Interviewer: What surface does this minibinder cover on its target, a corrinoid adenosyltransferase from Bacteroidota?

The target sequence is MKIYTRKGDQGFTSLLGGTQASKADLVIEAYGTVDELNAWVGLLRDQLTDEATRTLLREIQDRLFTIGSTLAAIASPNASIPDLHAEDVTRLEEAMDAMDAQLPELRAFILPGGHPLVSHCHLARTVCRRAERRVVALKMHHTVADLIITYLNRLSDYFFVLGRKVAQELQAEEVAWRPRK

The starting binder is SDIEFLRENYPQIIGGEIGHLTYRVLERMLERPEPVDDEVLEIIRALAEEMQNDRVRDAAERAYEAQIAARQ

This is the structural model for those sequences.
Amino acid sequence: MKIYTRKGDQGFTSLLGGTQASKADLVIEAYGTVDELNAWVGLLRDQLTDEATRTLLREIQDRLFTIGSTLAAIASPNASIPDLHAEDVTRLEEAMDAMDAQLPELRAFILPGGHPLVSHCHLARTVCRRAERRVVALKMHHTVADLIITYLNRLSDYFFVLGRKVAQELQAEEVAWRPRK
Amino acid sequence: SDIEFLRENYPQIIGGEIGHLTYRVLERMLERPEPVDDEVLEIIRALAEEMQNDRVRDAAERAYEAQIAARQ
């Protein structure tokens, strides 16, 4: 990079110091991670057989597409408000509460795994958490609707509870994690 | 116990790991209240102020207020 010291330095320094390229990277990271999440949700929907769950996963994919499209256009003068509503969050909460009612109480974090489908729920959960972090970072530089962050935050919890439900249905082992000492 | 979960896992909890788990713990503590020590009370207070997950924040706020009221 020393060969670019004169003119290339501003481009490099700008990239390292929060440049236009850095802002474009934030946009791409946000909607790209939402797109990745949507693919994981599609994989879950393909493998799960419960019709109510499949229906909700399809709705989630619709909302993720809407969120991703909104994020991709966040800097555009034609940016629109996403078709996302508080009721979409409520729908996730109701599904989690319904599943919780059929699950034993949990007082420990668990080690993800026990069956590939359970592992896929946790992969979706962790990608969802990354998507949320990317959107939070994007919001430092653009106006982003708070509901998007709330939805992604709640959705990651939904995948946790779904993983527990799937583990129970498949009689997969749930291994508690406890801090050492 | 639910109280020991909060004490033993505070770094993971405050970092936002599995907010739903913490939310359910706090709700059970509201349903079956018992006094907590100052360390756990401070954990609950921090959850009420710092958590991104609004279900956790709201449950922690109610749990904190219930604990303070019980000390009077």

Designer: It covers helices rich in charged side chains, along with neighbouring loops. The binder's first helix lies against the target loop bearing Phe109, its second reaches Asp100 and Asp157, and its fourth meets Arg154. All structures and effects here are computed, and none is confirmed by experiment. Each variant is compared with the parent sequence, the best design up to that point.

Interviewer: Is binding to the target diminished in the Glu8Arg/Arg55Phe variant?

Designer: Yes, it is predicted to be greatly diminished, and the binder cannot be placed reliably. In the parent, Glu8 only grazes the target's Pro179, while Arg55 forms salt bridges with the target's Glu93 and Asp97. Phenylalanine cannot pair with those acids, a plausible cause, though the replacements cannot be judged separately.

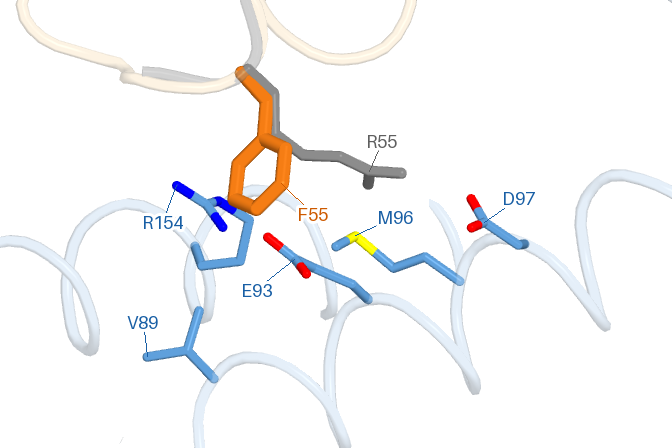
Arg55Phe is laid onto the parent's pose near target Glu93, Asp97 and Arg154, with the old side chain gray, the new one orange and target residues blue. Here and below, any dashes link polar atoms that lie close in one sampled model; a bond that most other predictions lack is treated as absent in the text.

Interviewer: Does Asn9Asp reduce binding to the target?

Designer: Yes, it reduces predicted binding sharply. Asn9, in the first helix, rests against the target's Phe109 and Pro179; aspartate keeps only Phe109. The binder's Asp2 and Glu17 also lose packing contacts. A negative charge may be poorly tolerated beside these nonpolar rings.

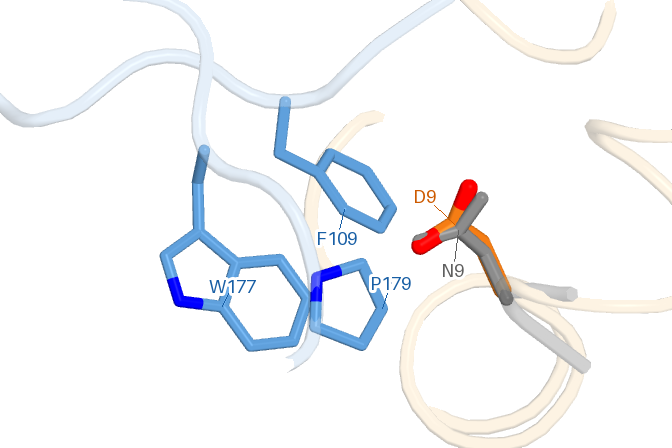
Asn9Asp is shown with target Phe109, Trp177 and Pro179.

Interviewer: What happens to binding of the target when the binder carries His20Trp?

Designer: Binding is predicted to stay about level. His20, in the second helix, touches the target's Met96, Asp100, Asp157 and Val161. Tryptophan gives up Met96 and a hydrogen bond to Asp100 but reaches Phe160, so the changes may cancel.

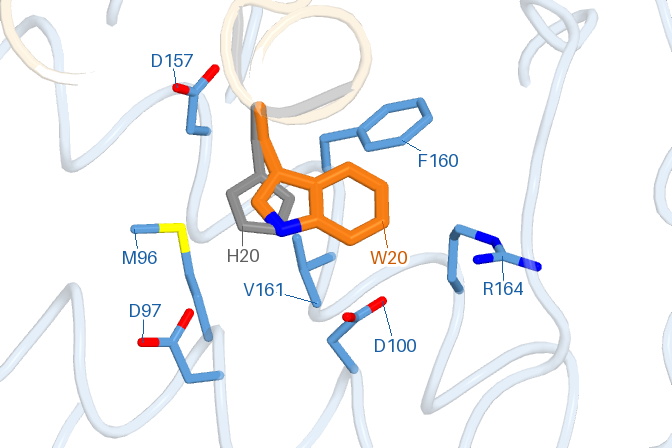
His20Trp is shown with target Met96, Asp100, Asp157, Phe160 and Val161.

Interviewer: Is binding diminished in the Arg24Gln/Arg28Gln variant?

Designer: Yes, the modelled loss is large, with no dependable bound arrangement. These second-helix arginines pair with the target's Asp100 and Glu105, respectively, and Arg28 also hydrogen bonds to the backbone of target Leu106. Shorter, neutral glutamines presumably suit this acidic edge less well, though either replacement could dominate.

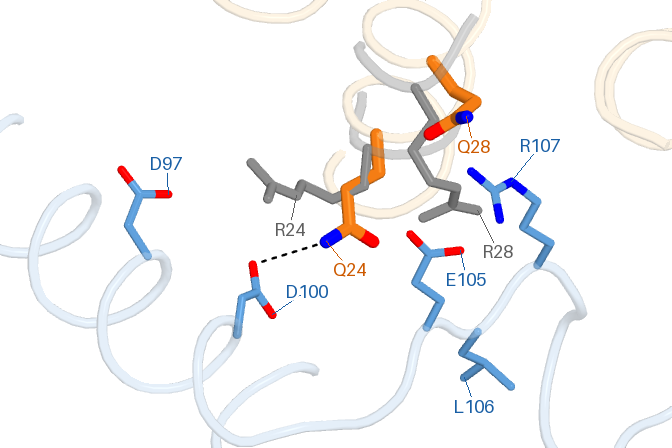
Arg24Gln and Arg28Gln are shown with target Asp100, Glu105, Leu106 and Arg107.

Interviewer: Does Arg32His reduce binding?

Designer: No, predicted binding holds. Arg32, in a binder loop, pairs with the target's Glu105 but also sits near its positively charged Arg107. Histidine makes no lasting contact, so attraction and repulsion may vanish together. The binder's Arg24 also loses its salt bridge to Asp100, without evident cost.

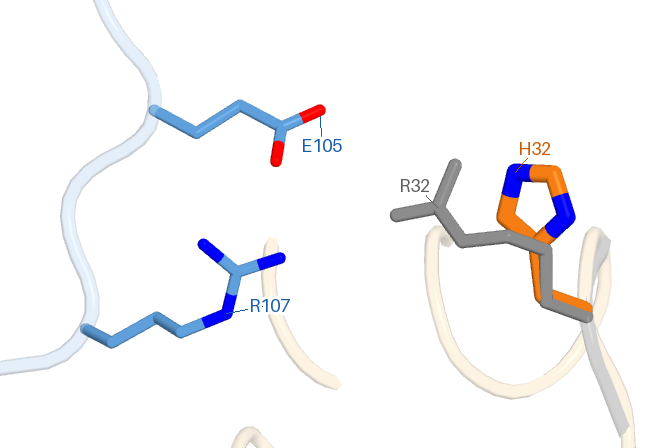
Arg32His is shown with target Glu105 and Arg107.

Interviewer: What happens when the binder carries Asp2Ser/Asn53Gln?

Designer: Predicted binding deteriorates greatly, and the binder's placement becomes uncertain. In the parent, Asp2 forms a salt bridge with the target's Arg107, and the loop residue Asn53 hydrogen bonds to the target's Asp157. Serine lacks the charge and glutamine changes the reach of the amide; either could matter.

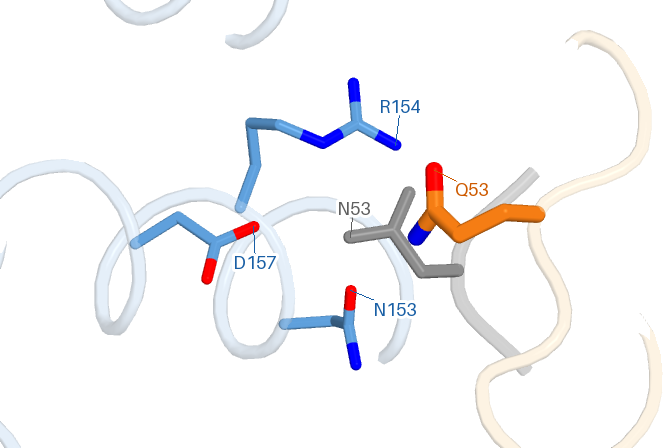
Asn53Gln is laid onto the parent's pose beside target Asn153, Arg154 and Asp157.

Interviewer: Is binding diminished in the His20Phe/Gln52Arg variant?

Designer: No, it is predicted to be enhanced, and this becomes the parent sequence. Phe20 keeps histidine's packing partners and its backbone hydrogen bond to the target's Asp157, while giving up the hydrogen bond to Asp100. In the binder's loop, Gln52 only skims the target's Glu132, whereas Arg52 forms a salt bridge with it. The new charge pair and a less polar ring against Met96 and Val161 could both help, but neither is tested alone.

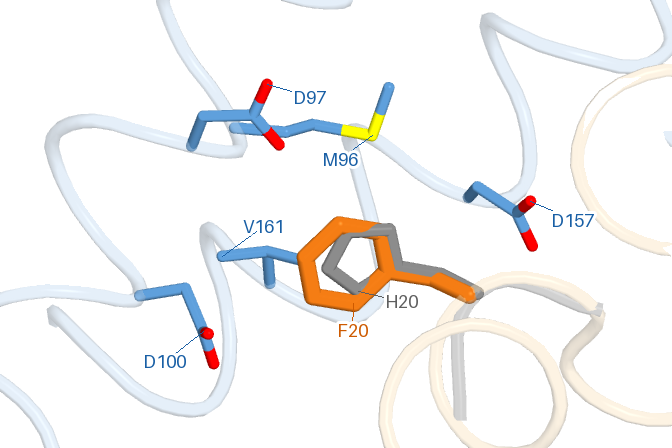
His20Phe is shown with target Met96, Asp100, Asp157 and Val161.

Interviewer: Does Leu21Ile reduce binding?

Designer: No, modelled binding holds, and leucine stays. Both side chains reach from the second helix to the target's Leu106 and Phe109. Isoleucine adds Phe160, which the binder's Phe20 now touches too, while its Gly15 loses a backbone hydrogen bond to target Arg129. This hydrophobic patch seems to accept either shape.

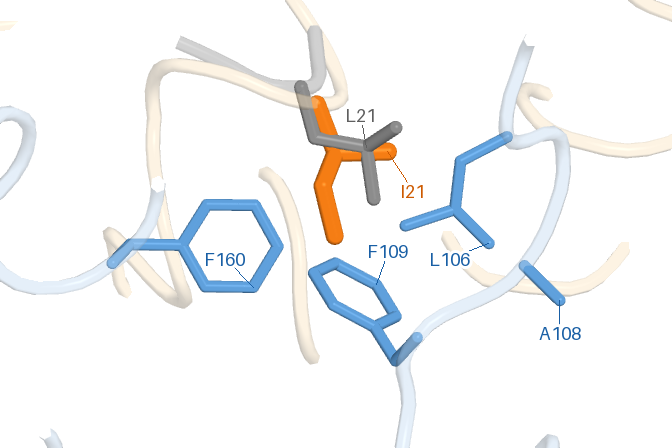
Leu21Ile is shown with target Leu106, Ala108, Phe109 and Phe160.

Interviewer: What happens when the binder carries Gly16Ser?

Designer: Binding is predicted to deteriorate. Gly16, in the loop after the first helix, hydrogen bonds through its backbone to the target's Arg129, which serine merely brushes. The binder's Gly15 loses its bond to Arg129 too, Glu17 leaves target Phe109, and Asn9 leaves Pro179. The turn may need a backbone shape that glycine adopts more easily.

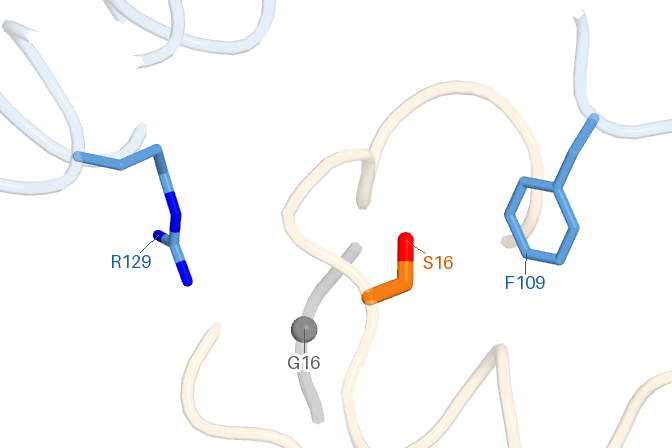
Gly16Ser is shown with target Phe109 and Arg129.

Interviewer: Is binding diminished in the Phe5Leu variant?

Designer: Yes, the prediction is greatly diminished binding. Leucine touches the same target residues as Phe5, namely Arg107, Ala108 and Phe109, so its own contacts do not explain the loss. Elsewhere, the binder's Asp2, Asn9 and Glu17 lose packing contacts, while Asn9 gains target Trp177 and Arg52 gains Val136. Perhaps the broad aromatic ring seats the first helix better.

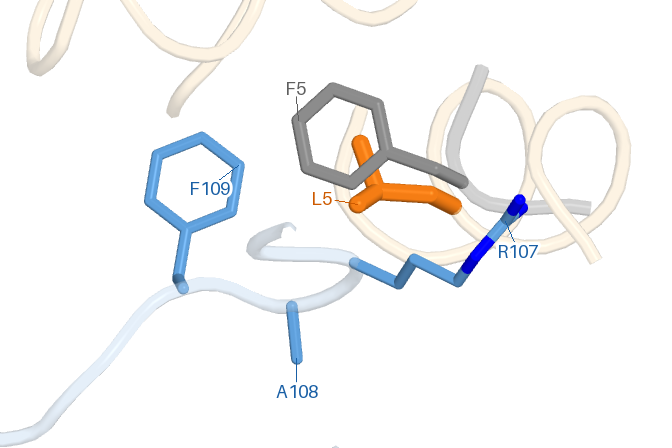
Phe5Leu is shown with target Arg107, Ala108 and Phe109.

Interviewer: Does Glu17Pro reduce binding?

Designer: Yes, it reduces computed binding. In the parent, this loop glutamate lies against the target's Phe109 and forms a salt bridge with Arg125. Proline keeps Phe109 but offers Arg125 only a backbone hydrogen bond. The missing charge or a stiffer loop could be responsible.

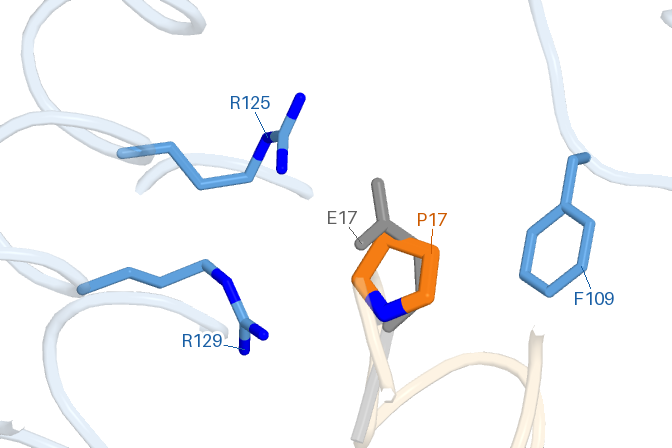
Glu17Pro is shown with target Phe109, Arg125 and Arg129.

Interviewer: What happens when the binder carries Ile13Phe/Arg24Asn?

Designer: Predicted binding deteriorates severely, leaving no trustworthy pose. Ile13, in the first helix, normally touches the target's Phe109, where a bulkier ring might crowd the interface. Asparagine cannot reproduce Arg24's salt bridge with target Asp100. That bridge also disappears in Arg32His with little effect, however, so it may not be the explanation.

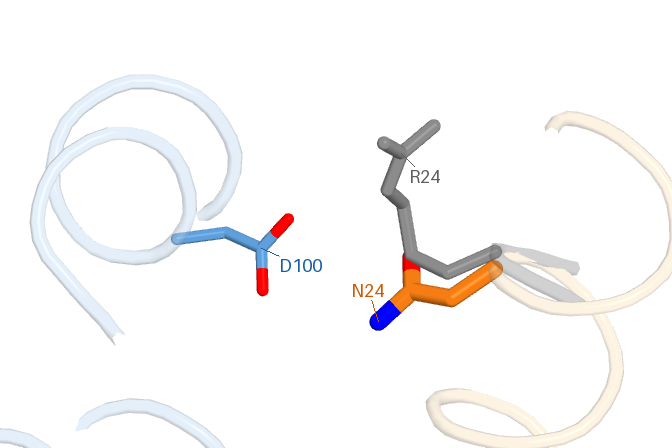
Arg24Asn is laid onto the parent's pose beside target Asp100.

Interviewer: Is binding diminished in the Ile18Gln variant?

Designer: No, it is enhanced in the prediction, and this becomes the parent sequence. Ile18, in the binder's loop, lies among the target's Phe109, Arg125 and Phe160. Glutamine leaves Arg125, keeps both rings and adds a hydrogen bond to the backbone of target Ile110. The binder's Phe20 and Leu21 gain packing contacts, although Gly19 and Asn53 lose hydrogen bonds to target Asp157 and Asn153, respectively. Glutamine probably suits the site because its carbon chain can pack while its amide satisfies a backbone group.

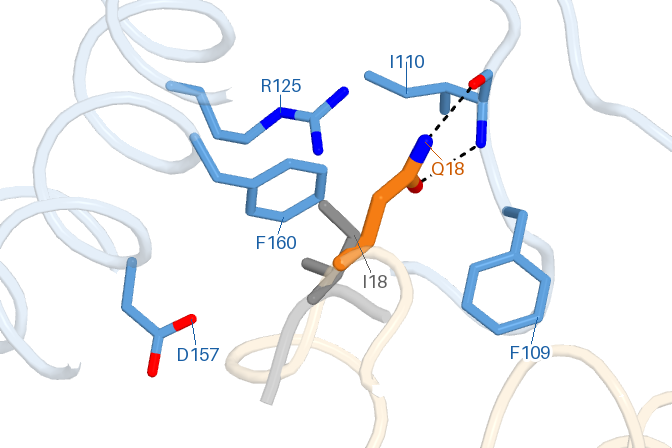
Ile18Gln is shown with target Phe109, Ile110, Arg125 and Phe160.

Interviewer: Does Gln12Leu reduce binding?

Designer: No, predicted binding holds, and glutamine is retained. Either side chain extends from the first helix to the target's Phe109 and Trp177. With leucine, the binder's Asn9 loses Pro179 and Ile13 loses Phe109, which may offset any benefit of a more hydrophobic residue.

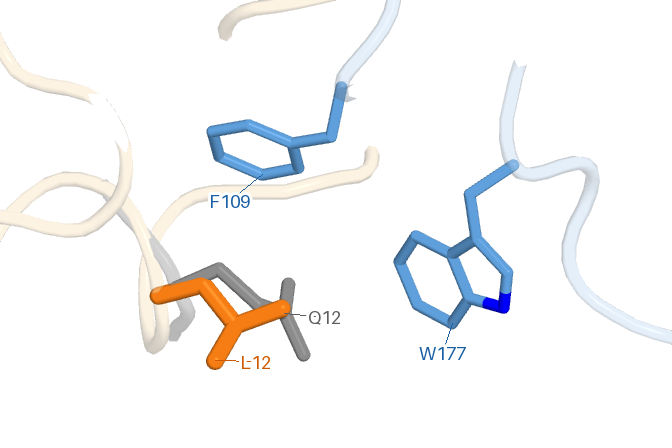
Gln12Leu is shown with target Phe109 and Trp177.

Interviewer: What happens when the binder carries Gly19Ala?

Designer: Modelled binding stays about level, so the parent is unchanged. At the start of the second helix, both glycine and alanine make only glancing contact with the target's Asp157. The binder's Asn53 regains its hydrogen bond to Asn153, without clear benefit. There appears to be room for a methyl group.

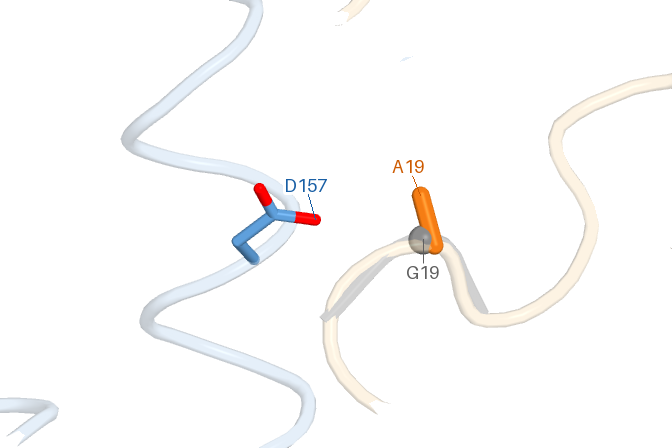
Gly19Ala is shown with target Asp157.

Interviewer: Is binding diminished in the Pro33Gly/Asp54Ser variant?

Designer: No, it is predicted to be essentially undiminished, and the parent stands. Neither proline nor glycine at loop position 33 engages the target consistently. In the fourth helix, serine exchanges Asp54's salt bridge with target Arg154 for a hydrogen bond, suggesting that a neutral polar partner can suffice.

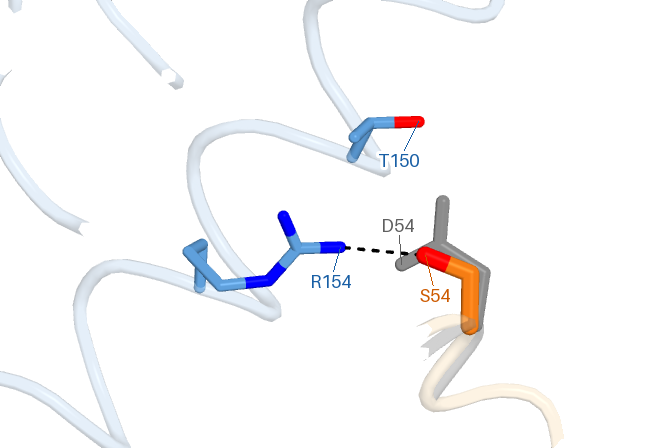
Asp54Ser is shown with target Thr150 and Arg154.

Interviewer: Does Phe5Met/Phe20Tyr reduce binding?

Designer: Yes, it reduces predicted binding. Met5 keeps the target's Phe109 but loses Arg107 and Ala108. Tyr20 retains phenylalanine's contacts and adds a hydrogen bond to target Asp100, while the binder's Glu17 loses its salt bridge and Asp2 and Arg24 lose packing contacts. The Phe5Leu result makes position 5 the likelier cause, but tyrosine may contribute.

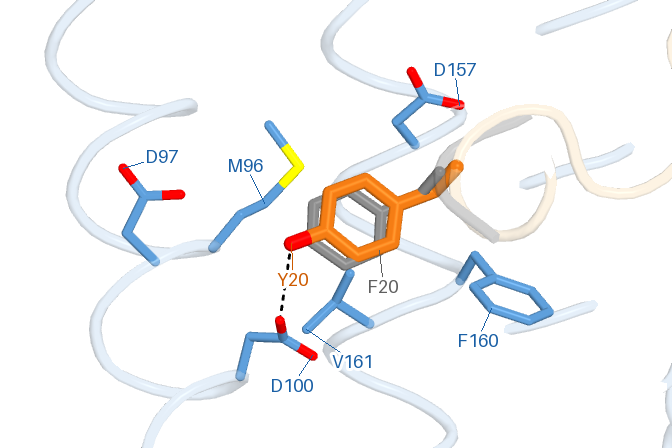
Phe20Tyr is shown with target Met96, Asp100, Asp157, Phe160 and Val161.

Interviewer: Which design comes out best overall?

Designer: The one carrying Ile18Gln/His20Phe/Gln52Arg, which has a confidently modelled interface and better predicted binding than the start.

Its sequence is SDIEFLRENYPQIIGGEQGFLTYRVLERMLERPEPVDDEVLEIIRALAEEMRNDRVRDAAERAYEAQIAARQ

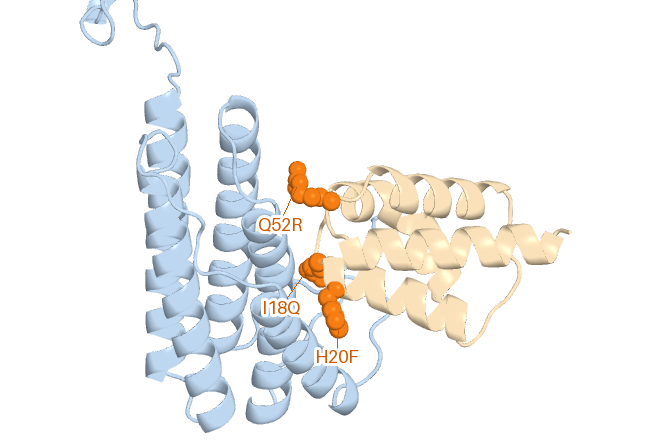
The final complex shows the target in pale blue, the binder in pale orange and the side chains that differ from the start as orange spheres.

Interviewer: What does this target want from a binder?

Designer: The predictions favor close packing around the target's Phe109 and Phe160, with polar partners nearby. On the binder, that means phenylalanine at 5, neutral asparagine at 9, leucine or isoleucine at 21, and glutamine at 18 to reach the target backbone. The adjoining loop does best with Gly16 and Glu17 facing the target's Arg129 and Arg125. Position 20 accommodates different aromatic rings, and the best design combines phenylalanine there with Arg52 opposite target Glu132.

The binder's Asp2, Ile13, Arg24, Arg28, Asn53 and Arg55 are prudent to keep, although the evidence for each comes from paired replacements. Positions 12, 19, 32, 33 and 54 tolerate the changes tried. The predictions argue against leucine at 5, a negative charge at 9, serine at 16, proline at 17, and stripping positive charge from the face that meets the target's acidic residues.